A tryptophan in a loop was the most distinctive residue of this site on a HAD family acid phosphatase from Vibrio. Basic and polar side chains from nearby loops and helices supplied most of the remaining surface.

Target sequence: MNKCWIFDIDKTIADNSGRESLIPRRGWSTKHFSKYNKACIHDKPIENIIELVRSLSKSGFKIILVTGRCADSESETRQWLSQYDVPFDELYMRAVNDNRNAITIKADIFARISATNQILGAFDDDPKLTIGLSRLGYSMILVTS

Starting binder, a helical miniprotein of 80 residues: MSKEELKEYKEVKAEAKEVLNQQLDEVKKAAKKKPQFKKYVKLMEEGDKGLDKAKNVKELEKVFDKAQKSYQKFGDAQLS

Predicted complex (target, then binder):
Amino acid sequence: MNKCWIFDIDKTIADNSGRESLIPRRGWSTKHFSKYNKACIHDKPIENIIELVRSLSKSGFKIILVTGRCADSESETRQWLSQYDVPFDELYMRAVNDNRNAITIKADIFARISATNQILGAFDDDPKLTIGLSRLGYSMILVTS
Amino acid sequence: MSKEELKEYKEVKAEAKEVLNQQLDEVKKAAKKKPQFKKYVKLMEEGDKGLDKAKNVKELEKVFDKAQKSYQKFGDAQLS
Repeated sequence: MNKCWIFDIDKTIADNSGRESLIPRRGWSTKHFSKYNKACIHDKPIENIIELVRSLSKSGFKIILVTGRCADSESETRQWLSQYDVPFDELYMRAVNDNRNAITIKADIFARISATNQILGAFDDDPKLTIGLSRLGYSMILVTS
Repeated sequence: MSKEELKEYKEVKAEAKEVLNQQLDEVKKAAKKKPQFKKYVKLMEEGDKGLDKAKNVKELEKVFDKAQKSYQKFGDAQLS
């Protein structure tokens, strides 16, 4: 099994605070977040966490990115990752039309990853997700800003 | 209600029902495994019926927001 590290994107490696004005007034479904998520191309990097990603990648660990961003922003997300030279092996995103809670989405993704990888740890900025995923048996690391 | 207001109402209602029913399917599956979640099924089913009774966008928003609070409590309960 490949040994891997998981990283969230928003507020973990990318500072999304600059696009707050694009948060939809009525954001009931994934379609309303398209403009907000695609503006990620303008996010500032969270440099200390990205340096950790680079160090882990250089040490031979598989890097997997797992984000709640809807997959209709995948192109912009990959452009941003390239712009800041963020190494990664796999990217998992929220499916278009999947309006379930973040914990359900990420638990499903983590289960799929764990079928073929040894998850050494996962970084996320959300305290509730960190607690919830840790109760499922994953080693979670909270990123605060 | 103007022609534009009626169009918005229909679109907002359809979206609210689609999202709520997707989430309700998830909660129902969880409640089959853990009966303590059945109360969230009931609350969200009340939300779905409330969407059918809502007469304008403002009422749709109120009903949907209440149902979303119940869905969030379900999510928190899964974490404890």

All structures and changes in binding came from prediction, not measurement. The binder's first and third helices met the target's tryptophan, W28, and continued past its N97–N101 loop toward K128 and R135. Each variant was built on, and compared with, the best design so far, called the reference.

## Variant 1: E15W, A16F and V57W

Together, E15W, A16F and V57W seemed to hurt predicted binding badly. In the starting design, binder E15 hydrogen-bonded to target S29 and H32, A16 lay against W28, and V57 grazed R26. The variant could not be docked with confidence, perhaps because three large rings crowded this end of the site.

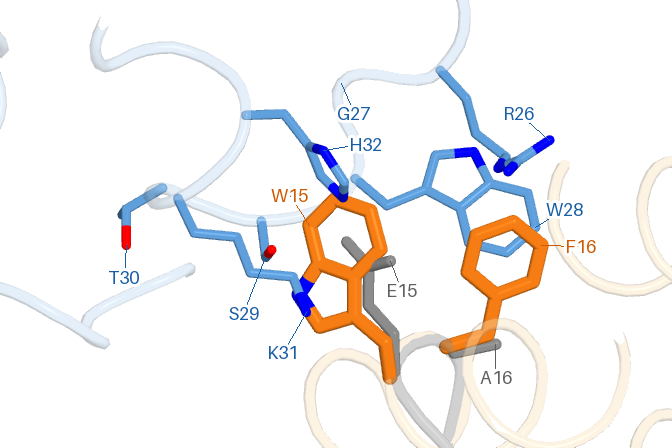
E15W and A16F are laid onto the earlier pose near target W28, S29 and H32, with old side chains gray, new ones orange and target residues blue. The close-ups each come from a single predicted structure, whose polar contacts are dashed; the description keeps to bonds found in a majority of the models.

## Variant 2: F64I

F64I improved predicted binding and became the reference. Both side chains, on the third helix, rested against target W28. With isoleucine, binder V19 and Q68 also reached that ring, while E61 lost touch with it. The smaller hydrophobic residue may have let the tryptophan settle better between the helices.

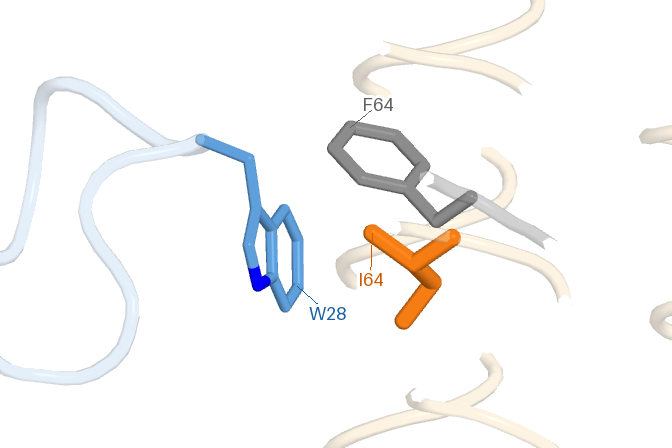
F64I is shown beside target W28.

## Variant 3: E18N

With E18N, the computed affinity stayed about where it was, and the change was not kept. Glutamate at this first-helix position had no stable partner, and asparagine only brushed target N99.

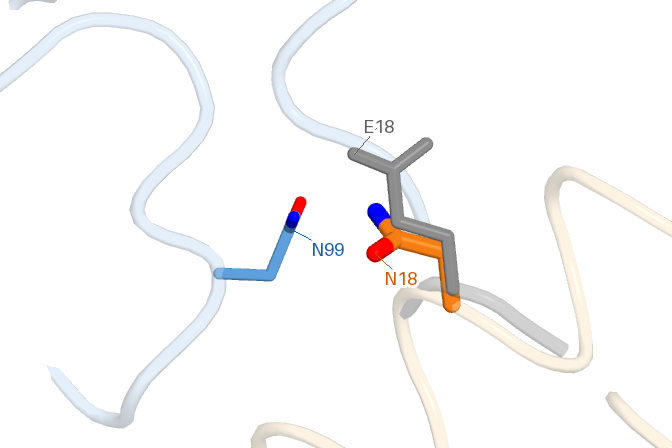
E18N is shown near target N99.

## Variant 4: Q23R, Y71D and F74Y

The variant carrying Q23R, Y71D and F74Y was predicted to bind far less tightly than the reference. Arginine preserved the hydrogen bond from binder position 23 to the target's N99 backbone, and position 74 had little contact to lose. Binder Y71, however, had lain against target R100 and N101 and bonded to the N101 backbone. The short aspartate did neither, a plausible source of the decline.

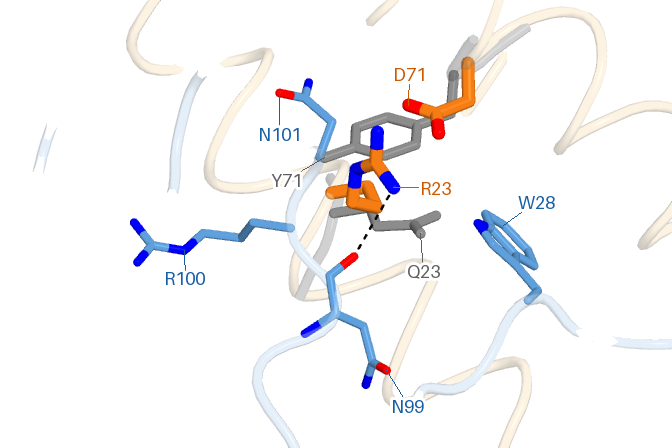
Q23R and Y71D are shown with target W28, N99, R100 and N101.

## Variant 5: E26Y, Q68V and G75H

Combining E26Y, Q68V and G75H appeared very harmful to modelled binding. Binder Y26 still hydrogen-bonded to target T104 but gave up the glutamate's contact with R100, and V68 withdrew almost entirely from W28. Histidine at 75 gained contacts with target N101 and I103, so the losses presumably outweighed the gains.

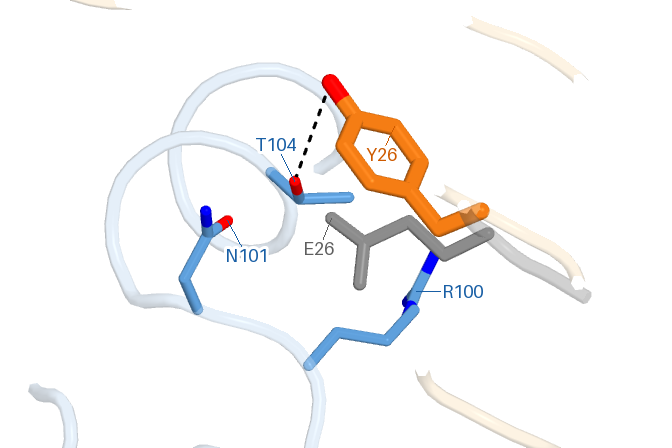
E26Y is shown with target R100, N101 and T104.

## Variant 6: Q23Y, I64M and Y71E

Q23Y, I64M and Y71E together weakened predicted binding. Binder Y23 touched target N99 without the glutamine's bond to its backbone, while M64 stayed against W28. E71 hydrogen-bonded to target N101 but lacked the tyrosine's packing on R100. Either loss along this loop could have contributed.

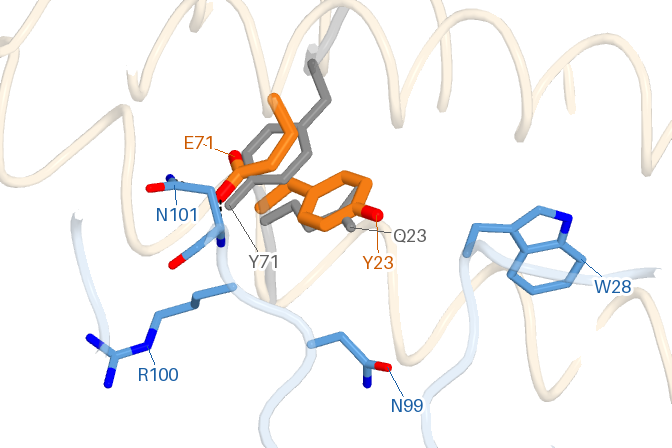
Y71E and Q23Y are shown with target W28, N99, R100 and N101.

## Variant 7: A16M, V19A and D76K

With A16M, V19A and D76K, the expected affinity fell. Binder M16 remained against target W28, but both A19 and the neighboring E15 lost contact with S29. The charge reversal at binder position 76 removed a salt bridge to target K128, leaving a lysine poorly suited to that positive partner.

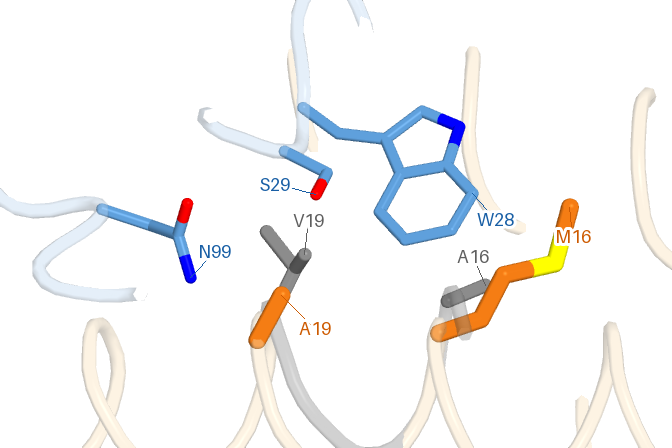
V19A and A16M are shown with target W28, S29 and N99.

## Variant 8: V19A, V41A and G75Y

The variant with V19A, V41A and G75Y was predicted to bind more tightly, and all three changes entered the reference. Glycine at 75 had scarcely reached the target, whereas tyrosine covered its N101 and I103 and hydrogen-bonded to T104. Binder A19 kept N99 but lost W28 and S29, and position 41, on the second helix, lay outside the interface. The added ring was the likeliest benefit, though it was not tested alone.

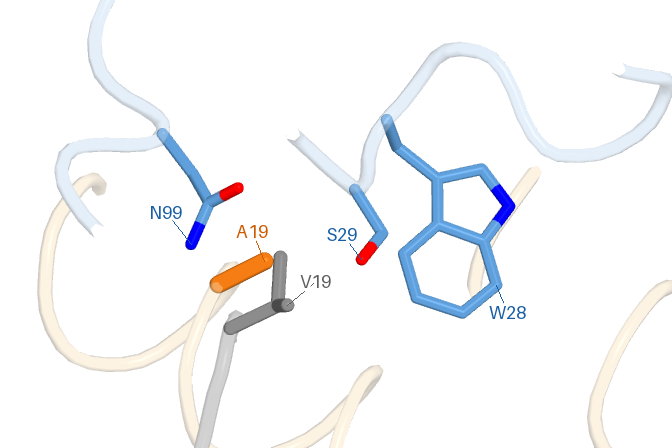
V19A is shown with target W28, S29 and N99.

## Variant 9: K32A, K38N and K69A

K32A, K38N and K69A seemed not to matter for predicted binding and were dropped. None of these binder positions, one on each helix, had a lasting contact with the target before or afterward.

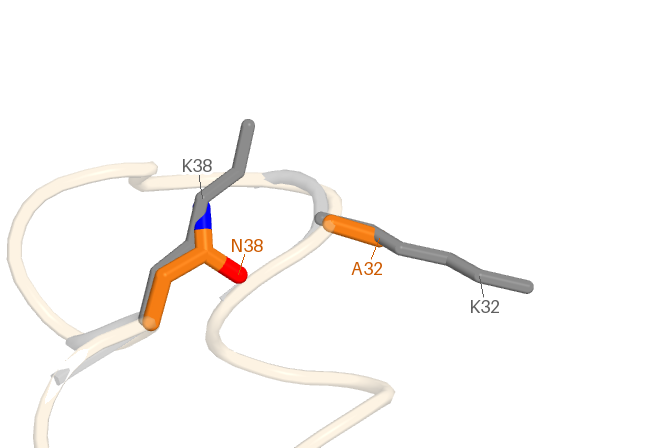
K32A and K38N are shown, with no target residue near enough to draw.

## Variant 10: E26L

E26L weakened binding in the model. Leucine still touched target T104 but could not accept a hydrogen bond as glutamate had, and binder Y75 also lost its bond to that threonine. This single change suggested that position 26 served a polar network that hydrophobic contact could not replace.

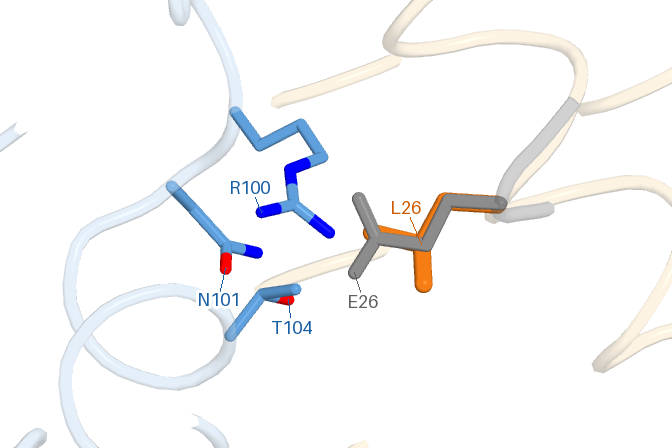
E26L is shown with target R100, N101 and T104.

## Variant 11: V12A, E15K and A19V

With V12A, E15K and A19V, the predicted affinity dropped steeply. In the reference, binder V12 lay against target R26 and W28, A19 touched N99, and E15 bonded to H32 beside K31. No reliable pose emerged for the variant. A lysine at 15 may have been repelled by the target's K31, while alanine at 12 offered less hydrophobic surface.

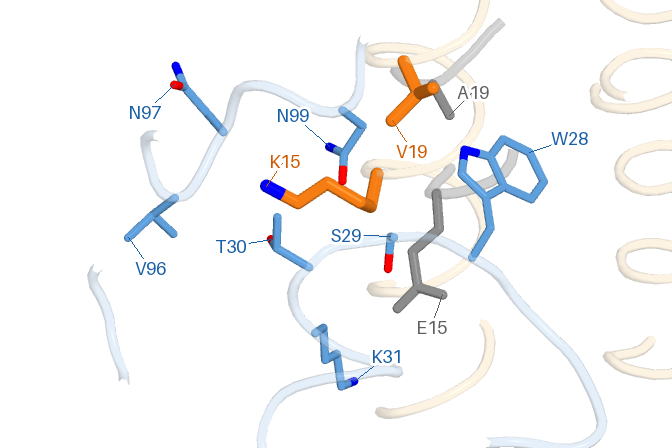
E15K and A19V are shown with target residues including W28, S29, K31 and N99.

## Variant 12: E15M, E18R and V57I

The E15M, E18R and V57I variant was expected to bind much less tightly than the reference. Binder E15 had bonded to target H32, E18 had by now formed a salt bridge with K31, and V57 only skimmed R26. The variant's placement was uncertain, but trading two acids for a neutral and a positive residue probably suited this basic patch poorly.

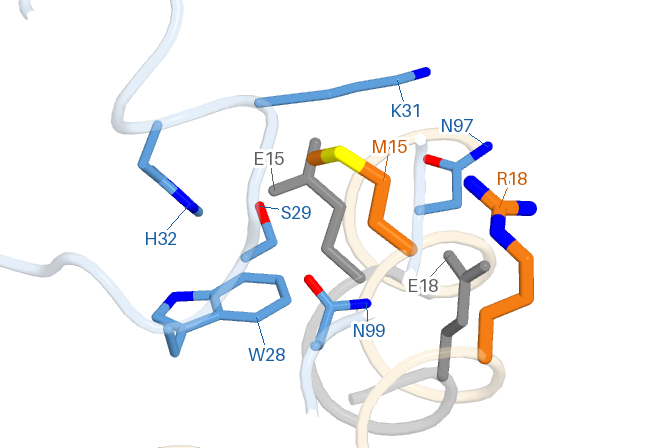
E15M and E18R are shown with target residues including S29, K31 and H32.

## Variant 13: A16V, Q23R and D76L

A16V, Q23R and D76L seemed to damage predicted binding severely. They replaced the binder's small alanine against target W28, its glutamine bonded to the N99 backbone, and its aspartate paired with K128. Without a dependable pose, the cost could not be assigned, although leucine could not have kept the salt bridge.

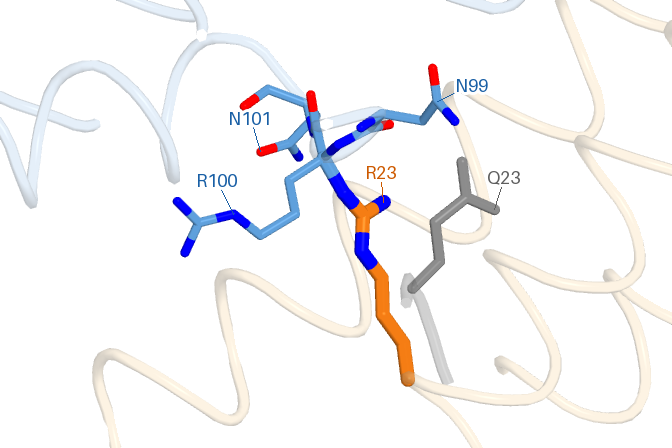
Q23R is shown with target N99, R100 and N101.

## Variant 14: E18N, A19V and Y75W

E18N, A19V and Y75W together improved computed binding, giving a new reference. Binder N18 exchanged the salt bridge to target K31 for a hydrogen bond to N97. The restored V19 again touched W28 and S29, and binder E15 regained S29. W75 covered target N101 and I103 without the tyrosine's bond to T104. Since E18N alone had been neutral in an earlier background, better packing may have explained the gain.

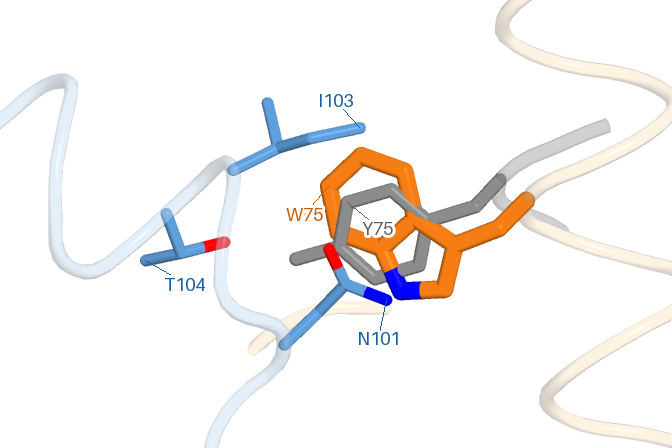
Y75W is shown with target N101, I103 and T104.

## Variant 15: E15K, Y71F and L79Y

With E15K, Y71F and L79Y, the modelled affinity fell sharply, and no trustworthy pose was found. Binder E15 had bonded to target S29 and H32, Y71 to the N101 backbone, and L79 had nestled against I103 and K128. Phenylalanine lacked the bonding hydroxyl, and lysine again reversed the charge at 15, so several causes were possible.

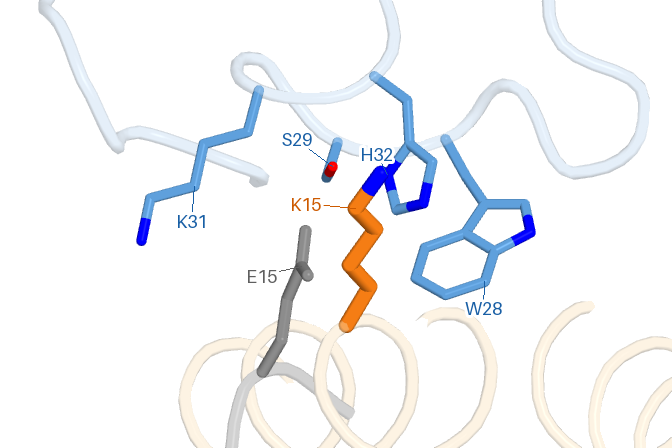
E15K is shown with target W28, S29, K31 and H32.

## Variant 16: V19I, L43E and W75D

The variant with V19I, L43E and W75D was predicted to bind far more weakly than the reference. Binder I19 kept the valine's partners, and position 43 remained off the interface, although a charge there might have disturbed the fold. D75 touched target N101 but no longer covered the hydrophobic I103, and binder N18 and E26 lost hydrogen bonds to N97 and the N101 backbone. Removing the ring was a likely contributor.

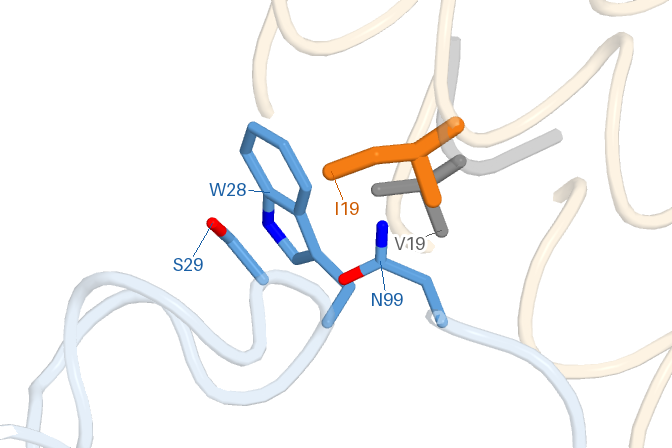
V19I is shown with target W28, S29 and N99.

## The final design and the site

Variant 14 was the best overall, with a confidently modelled interface and far better predicted binding than the start. Its net changes were E18N, V41A, F64I and G75W.

Final sequence: MSKEELKEYKEVKAEAKNVLNQQLDEVKKAAKKKPQFKKYAKLMEEGDKGLDKAKNVKELEKVIDKAQKSYQKFWDAQLS

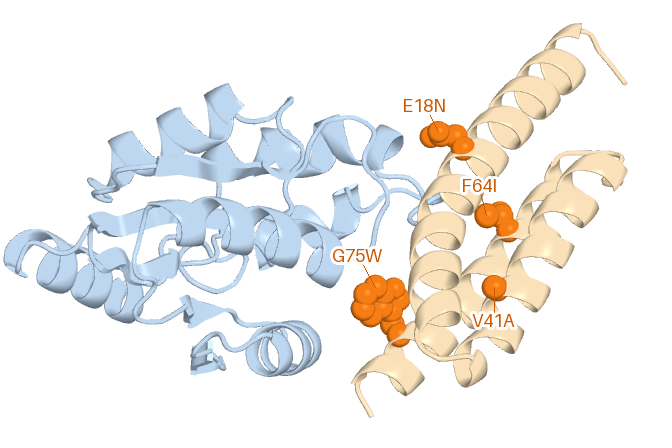
The final complex shows the target in pale blue, the binder in pale orange, and side chains differing from the start as orange spheres.

The predictions favored compact hydrophobic residues around target W28, supplied by binder V12, A16, V19 and I64. They also favored a large aromatic residue at 75 over target N101 and I103, with L79 nearby. Along the target's N97–T104 stretch, the best design used hydrogen-bonding side chains at 18, 22, 23, 26 and 71. Its acids at 8, 61 and 76 paired with the target's R25, R26 and K128, while E15 bonded to S29 and H32.

The clearest change to avoid was leucine in place of binder E26. Every variant that enlarged A16 or replaced E15, Q23, Y71 or D76 also had weaker predicted binding, as did the one with aspartate at 75. Those changes always came in combinations, so their individual costs remained uncertain.